# A nanobody against archaeal ribonuclease P protein component 4

A proline in a surface loop of archaeal ribonuclease P protein component 4 marks the site, lying against both CDR1 and CDR3 of the starting nanobody. Nearby are hydrophobic strand residues, fringed by arginines and lysines.

Target sequence: MKTDPKLHALILERIGRLMGLAEENQRKNPSRAKRYVALAGRMSTRYRVRMPERFKKRICKVCSRYWIPGYNVTVRLNRRNRTVEYRCECGALRRFGYTEKKK

Starting nanobody: DVQLVESGGGLVQPGGSLRLSCAASGDTFNIHEMGWYRQAPGKQRELVATINIYGRINYADSVKGRFTISRDNAKNTVYLQMNSLRPEDTAVYYCNAMELLEDGGAYAYWGQGTLVTVSS

Computed backbone of the complex, before any changes:
């Protein structure tokens, strides 16, 4: 059931490369960036290698854009909810926690 | 960590102007956005203006056309030019910086605040 450890590492490395290509292309060629995200997702499913959380958190769950904060996703503090809110161009919303740094 | 130092507050008559400054120091590499919030007595702290690393600016509706935010990247300093000041602008103004983390979270940094009083 589990993927061979050497193959698992190779697939993770390839997924990372595909996510890097998505980032590089998102501004000039959004269609190509979307294809790289889709390819990474298919490799994850085919080889049963879980997508790392750091990459999942960079992809809109609705439209599959690779998020570039301030460019195609608006990032705002919501002090009432104690969250940082990412709002994608497509309208999707995702929240993470934030820490206030006191002096 | 990041330290923020505000200056420029004071007492001004209605219709007057003030310019606030906020200098950021320390490990500023990952600061994504800087801006100004204000808090009047008995009220919640509210957004006034922000500017991100790409120069995208956001203003609260109550200050549009009167306030201008700008950034000097060489000095890691953000400014708030406040014109046509009104008594309702009276508040403590806080500089804010948002550092984005790789995991999607953030650190929010705040200055100590500078008092702006608009009164006859």
């Amino acid at each position: 059931m589990k993927t061979d450890p050497k193959l698992h590492a190779l697939i993770l490395e390839r997924i990372g490369r595909l996510m890097g290509l998505a980032e590089e292309n998102q501004r000039k060629n959004p269609s190509r960036a979307k294809r790289y995200v889709a390819l990474a997702g298919r490799m994850s499913t085919r080889y049963r290698v879980r997508m790392p959380e750091r990459f999942k958190k960079r992809i809109c769950k609705v439209c599959s854009r690779y998020w570039i904060p301030g460019y195609n996703v608006t990032v705002r503090l919501n002090r009432r909810n104690r969250t940082v809110e990412y709002r994608c161009e497509c309208g999707a919303l995702r929240r993470f926690g934030y820490t206030e740094k006191k002096k | 960590d990041v330290q923020l130092v505000e200056s420029g507050g004071g007492l001004v008559q209605p219709g007057g102007s003030l310019r606030l400054s906020c200098a950021a120091s320390g490990d500023t590499f990952n600061i994504h956005e800087m801006g100004w919030y204000r808090q009047a007595p008995g009220k919640q702290r509210e957004l006034v203006a922000t500017i991100n690393i790409y120069g995208r600016i956001n203003y609260a509706d109550s200050v549009k056309g009167r306030f201008t935010i700008s950034r000097d990247n060489a000095k890691n300093t953000v400014y708030l030019q406040m014109n046509s000041l009104r008594p309702e602008d009276t508040a403590v103004y806080y500089c804010n910086a948002m550092e984005l983390l790789e995991d999607g979270g953030a650190y929010a940094y705040w200055g100590q605040g500078t008092l702006v009083t608009v009164s006859s």

All structures here, and all gains, losses and ties, are computed rather than measured. Numbering is sequential along each chain, not an antibody scheme. Mutations are always in the binder, and each variant is built on and compared with the baseline, the best design so far.

## CDR3 and the target's strands

The first variant changes Met98 to Ser and Tyr107 to Trp. Met98 rests on the target's Val75 and Leu77, and Tyr107 on its Thr99 and Lys101. The pair is likely very detrimental to binding relative to the baseline. No reliable pose emerges; serine may leave the hydrophobic patch uncovered, but either mutation could be responsible.

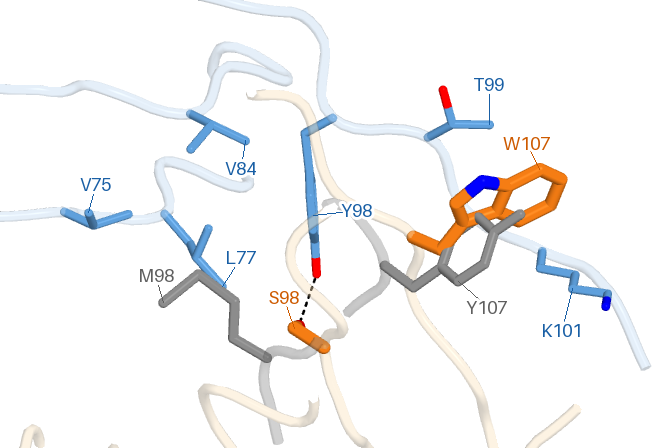
Tyr107 to Trp and Met98 to Ser near target Val75, Leu77, Thr99 and Lys101, with old side chains gray, new ones orange and target residues blue. Here and below, any dashes link polar atoms that lie close in one sampled model; only those that persist from model to model count as bonds in the text.

Next come Leu100 to Trp, Gly104 to Phe and Gly105 to Tyr. Leu100 lies against target Pro69 and Val75, the Gly104 backbone hydrogen-bonds to target Tyr86, and Gly105 grazes target Val84, Tyr86, Phe96 and Gly97. With these applied, binding should weaken sharply. The complex becomes uncertain, perhaps because three aromatic side chains crowd a turn that relies on glycine's flexibility.

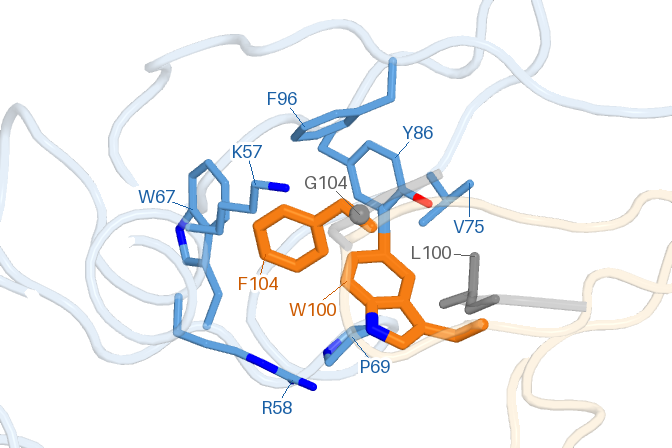
Gly104 to Phe and Leu100 to Trp, with target Pro69, Val75, Tyr86 and Phe96.

Another variant combines Asn52 to Trp, Gly104 to Arg and Ala106 to Val. Asn52 in CDR2 brushes target Gly70, Gly104 bonds to target Tyr86, and Ala106 touches target Val84 while pairing its backbone with target Thr99. The set presumably makes a far inferior binder. There is no dependable pose, though added bulk and a positive charge near a basic surface are plausible causes.

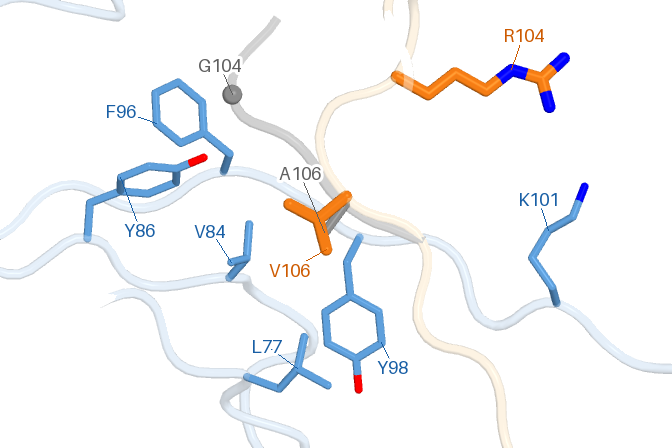
Ala106 to Val and Gly104 to Arg, overlaid on the baseline pose beside target Val84, Tyr86 and Phe96.

## The Pro69 loop

Tyr54 to Trp comes with Gly105 to Phe and Tyr107 to Trp. Tyr54 hydrogen-bonds to the target's Arg27 and sits against its Arg27, Ile68 and Gly70; the other two retain their starting contacts along the strands and the Thr99–Lys101 stretch. Versus the baseline, this variant is probably a much weaker binder. Its placement is unresolved. Tryptophan lacks tyrosine's hydroxyl, but the CDR3 mutations could equally explain the loss.

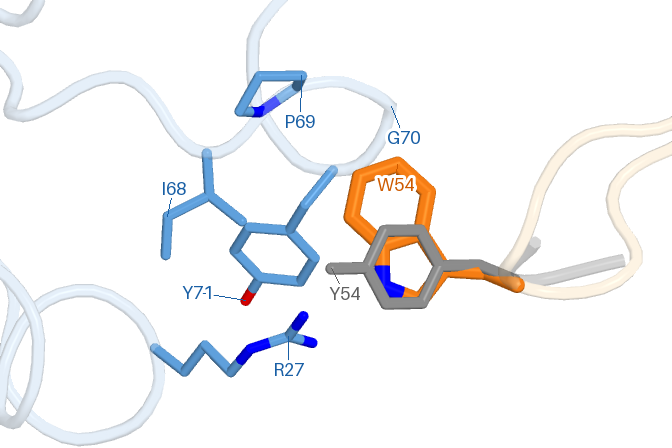
Tyr54 to Trp, superimposed on the baseline pose with target Arg27, Ile68 and Gly70.

His32 to Val alters a CDR1 residue that leans on target Pro69. The predicted outcome is no real change in binding, and the baseline stands. Valine makes no consistent contact, suggesting that histidine contributes little in this pose.

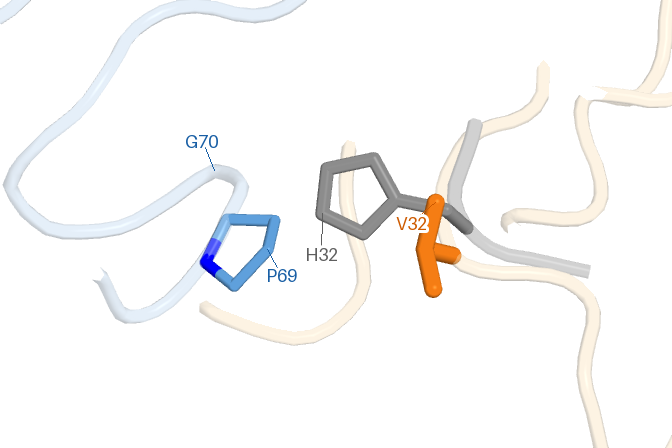
His32 to Val beside target Pro69 and Gly70.

## The Leu77 patch and the Thr99–Lys101 stretch

Met98 to Tyr is paired with Ala108 to Ser. Met98 covers target Val75 and Leu77, while Ala108 touches target Tyr98 and forms backbone hydrogen bonds with target Thr99 and Lys101. The computed effect is strongly unfavorable for binding. No convincing pose remains, possibly because a rigid ring cannot fit where methionine bends.

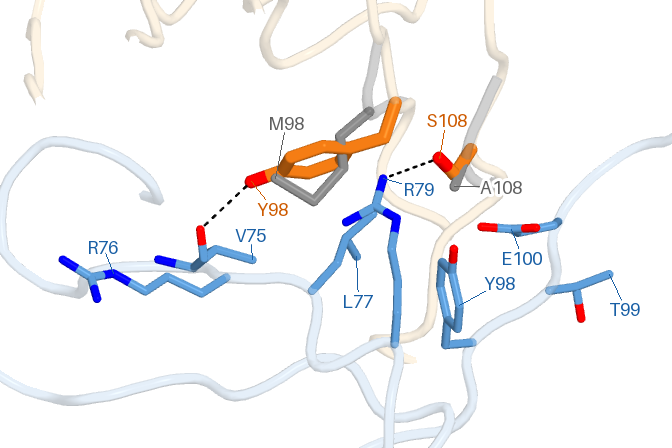
Ala108 to Ser and Met98 to Tyr, with target Val75, Leu77, Tyr98 and Thr99.

The next set is Asn58 to Asp, Met98 to Val and Tyr107 to Lys. Asn58 only skims target Arg76, Met98 meets the Val75–Leu77 patch, and Tyr107 lies along target Thr99 and Lys101. Together they are likely to be highly detrimental to binding. The binder finds no clear position. Valine may be too short, and lysine may repel the target's Lys101.

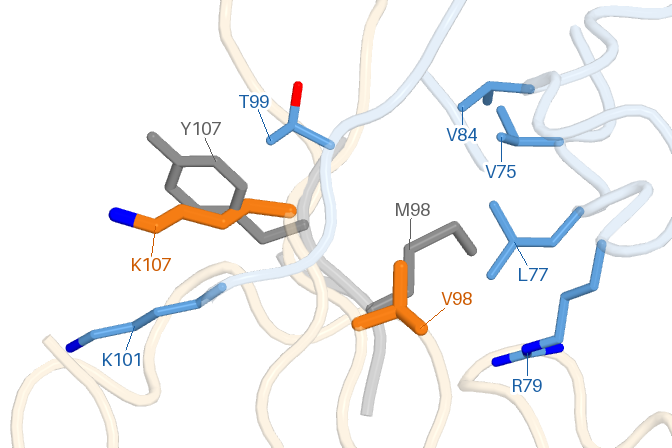
Met98 to Val and Tyr107 to Lys near target Val75, Leu77 and Lys101.

Glu33 to Leu and Tyr107 to Asp replace a salt bridge to target Arg76 and a ring lying on target Thr99 and Lys101. When both are applied, binding should strengthen, and this becomes the baseline. Leu33 lightly touches target Val75, and Asp107 rests against Lys101. In the framework, Tyr37 gains contact with target Arg79, while Asp1 loses its salt bridge to Lys101. An acid beside a lysine and a leucine near a valine both make chemical sense, but neither is tested alone.

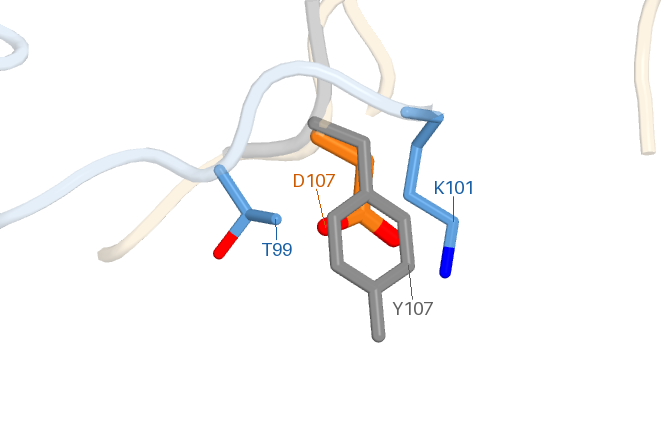
Tyr107 to Asp beside target Thr99 and Lys101.

Ala106 to Val and Asp107 to Pro follow. Ala106 touches the target's Val84 and pairs with the backbone of its Gly97 and Thr99; Asp107 contacts its Lys101. The pair presumably leaves the binder far inferior to the baseline. No trustworthy pose results. Proline restricts the backbone and could disrupt the pairing on either side, though valine may also contribute.

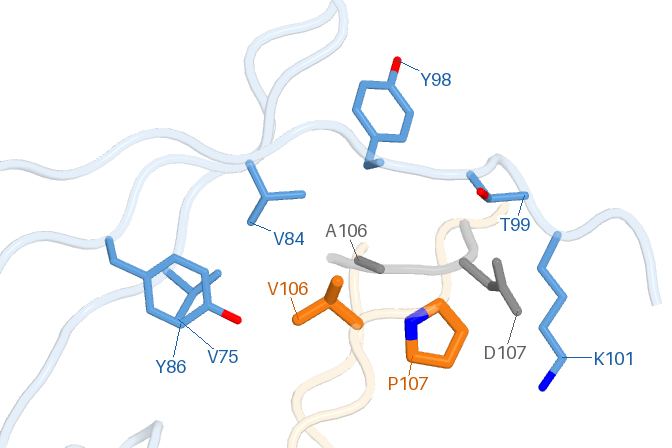
Ala106 to Val and Asp107 to Pro, with target Val84, Thr99 and Lys101.

Met98 to Leu is a lone mutation over target Val75 and Leu77. Versus the baseline, this variant is probably the stronger binder, and it is carried forward. Leucine only grazes those two residues and target Val84, so contacts do not explain the gain. It may supply similar hydrophobic bulk with less flexibility.

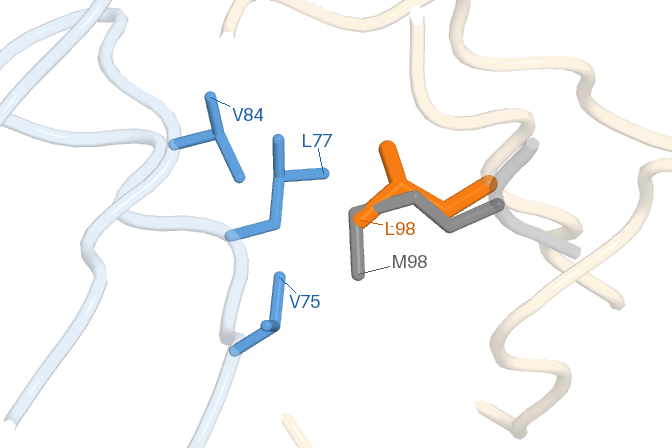
Met98 to Leu facing target Val75, Leu77 and Val84.

## Around Tyr86

Asp103 to Ser, Gly104 to Ile and Tyr109 to Lys arrive together. The first two original residues make backbone hydrogen bonds to target Lys57 and Tyr86, respectively, and Tyr109 lies on target Lys101. The expected outcome is a large loss of binding. The pose is indeterminate; isoleucine may strain the turn, and the other mutations shift the charge toward positive against a basic site.

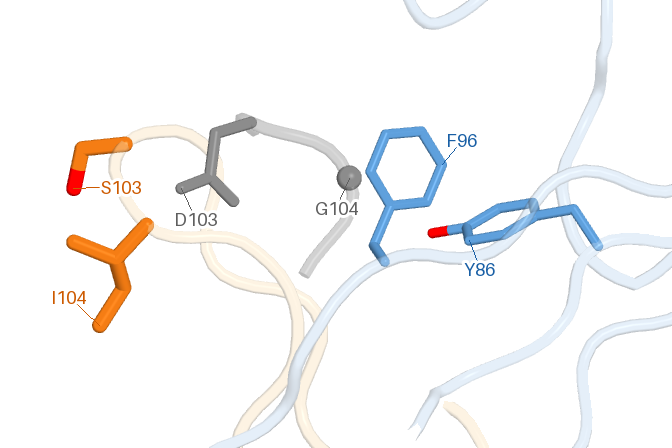
Gly104 to Ile and Asp103 to Ser, placed on the baseline pose near target Tyr86 and Phe96.

Ala106 to Phe and Ala108 to Ser change the two alanines that pair with the target backbone, and whose side chains touch target Val84 and Tyr98, respectively. The predicted effect is unfavorable for binding. Phe106 reaches target Val75, Val84 and Tyr86 and keeps the Thr99 bond, but not the one to Gly97. Ser108 preserves alanine's contacts, and Trp110 gains a hydrogen bond to target Glu100. However, Leu100 leaves target Val75 and Gly104 loses target Tyr86, suggesting that in this pose the ring displaces its neighbors.

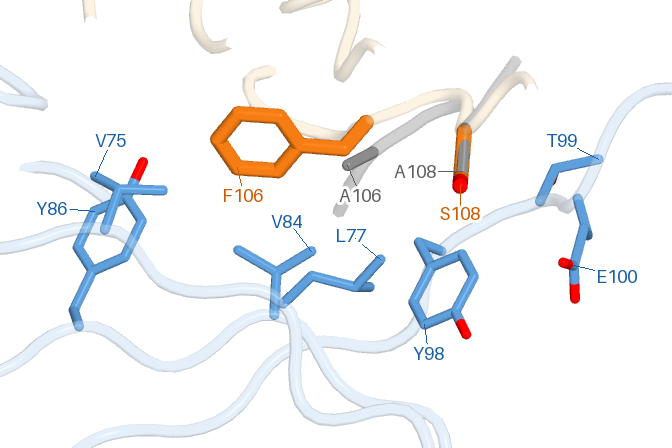
Ala106 to Phe and Ala108 to Ser among target Val75, Val84, Tyr86 and Tyr98.

Leu98 to Val, Gly104 to Arg and Asp107 to Arg affect the light contact with the hydrophobic patch, the bond to target Tyr86 and the contact with target Lys101. Relative to the baseline, they are likely very harmful to binding. No credible complex forms, consistent with two added arginines facing a positive surface, although valine may share the blame.

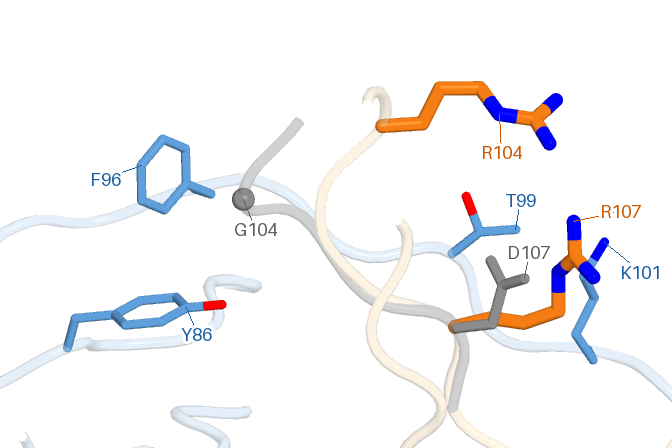
Gly104 to Arg and Asp107 to Arg, overlaid on the baseline pose with target Tyr86, Phe96 and Lys101.

## CDR2, CDR1 and the basic rim

Ile53 to Ser now accompanies Ala106 to Phe and Ala108 to Ser. Ile53 has no stable target contact, while the alanines touch target Val84 and Tyr98 and pair with the target backbone. With all three applied, binding should strengthen, making this the baseline.

Ser53 hydrogen-bonds to the backbone of target Pro69, and the pose shifts. Phe106 nestles among the target's Lys57, Val84, Tyr86, Phe96 and Tyr98, and Ser108 adds contact with its Glu100. His32 reaches target Arg58 and Tyr86, and Leu33 settles on target Val75, while Leu100 leaves Pro69 and Val75 and Arg56 leaves target Tyr71. Only Ser53 distinguishes this from the earlier Phe106–Ser108 variant, so it accounts for the reversal, perhaps by favoring a pose that accommodates the ring.

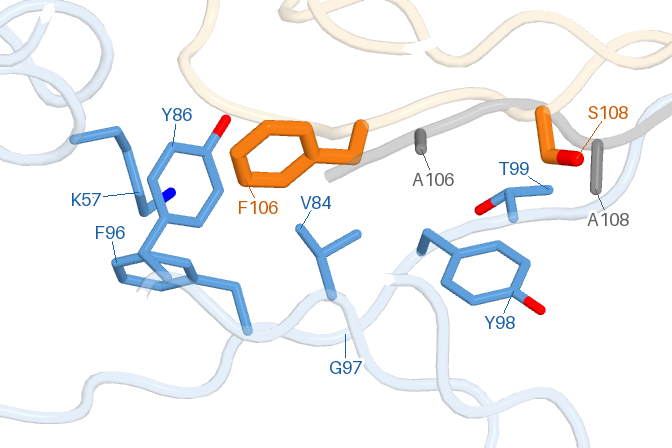
Ala106 to Phe and Ala108 to Ser, with target Lys57, Val84, Tyr86, Phe96 and Tyr98.

Arg56 to His replaces a CDR2 residue that lies on target Gly70 and Thr74 and hydrogen-bonds to the latter. It presumably makes the binder far inferior to the baseline. Histidine contacts target Pro69, Gly70 and Tyr71 instead. Asn52 and Tyr54 gain hydrogen bonds to target Pro69 and Glu23, respectively, but His32 loses its packing on target Arg58, and Leu33 on target Arg76 and Leu77. Arginine's reach to Thr74 may hold the binder in register.

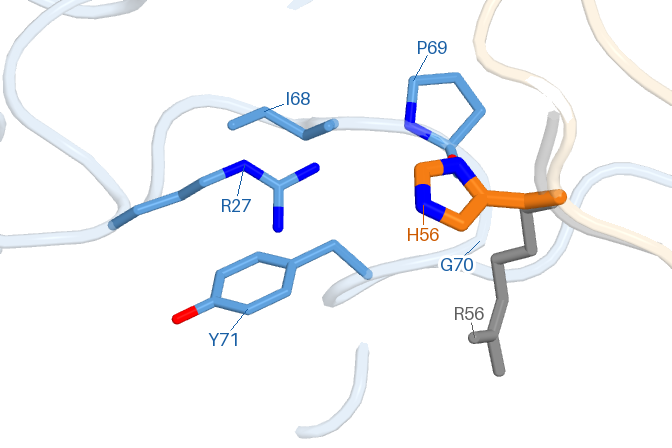
Arg56 to His near target Pro69, Gly70 and Tyr71, with the baseline binder superimposed on the new pose.

Phe29 to Gln, His32 to Asp and Asn58 to Glu span both loops. Phe29 makes no lasting contact, His32 touches the target's Arg58 and Pro69 and bonds to its Tyr86, and Asn58 brushes its Arg76. Versus the baseline, this variant is probably the stronger binder, and it is adopted. Asp32 keeps the Pro69 and Tyr86 contacts and forms a salt bridge with Arg58, Glu58 forms another with Arg76, and Gln29 stays clear of the target. Charge pairing plausibly explains the gain, though no single mutation is isolated.

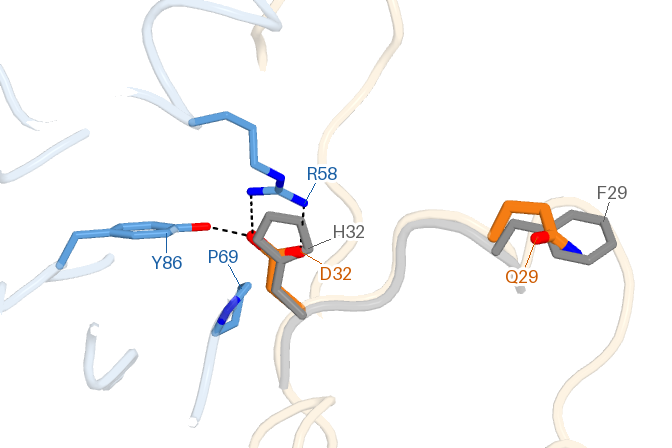
His32 to Asp and Phe29 to Gln, with target Arg58, Pro69 and Tyr86.

## What the target wants

That last variant is the best overall, with a confidently modelled interface and much better predicted binding than the start.

Final nanobody: DVQLVESGGGLVQPGGSLRLSCAASGDTQNIDLMGWYRQAPGKQRELVATINSYGRIEYADSVKGRFTISRDNAKNTVYLQMNSLRPEDTAVYYCNALELLEDGGFDSYWGQGTLVTVSS

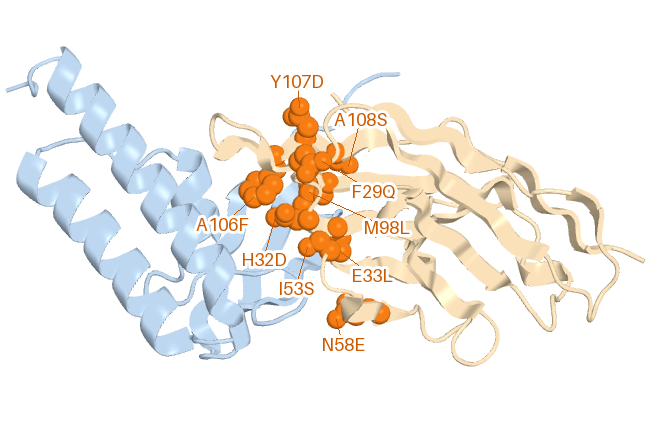
The final complex, with the target pale blue, the binder pale orange and side chains that differ from the start as orange spheres.

The predictions favor a hydrophobic center: binder Leu33 and Leu98 over the target's Val75, Leu77 and Val84, and Phe106 among its Tyr86, Phe96 and Tyr98, provided Ser53 accompanies it. The backbone at binder positions 106 and 108 should remain free to pair with target Thr99 and Lys101. In CDR2, the favored design uses small polar Asn52 and Ser53 to bond to the Pro69 loop's backbone, Tyr54 to meet target Arg27, and the long Arg56 to reach target Thr74.

Around the rim, the predictions favor acids at binder positions 32, 58, 102 and 107, facing target Arg58, Arg76, Arg54 and Lys101, respectively. They discourage shortening Arg56 to histidine. They also disfavor replacing Gly104 or Gly105 with large residues, adding positive charge to CDR3, putting proline at 107, and using small or aromatic side chains at 98, although these warnings all come from variants with several mutations.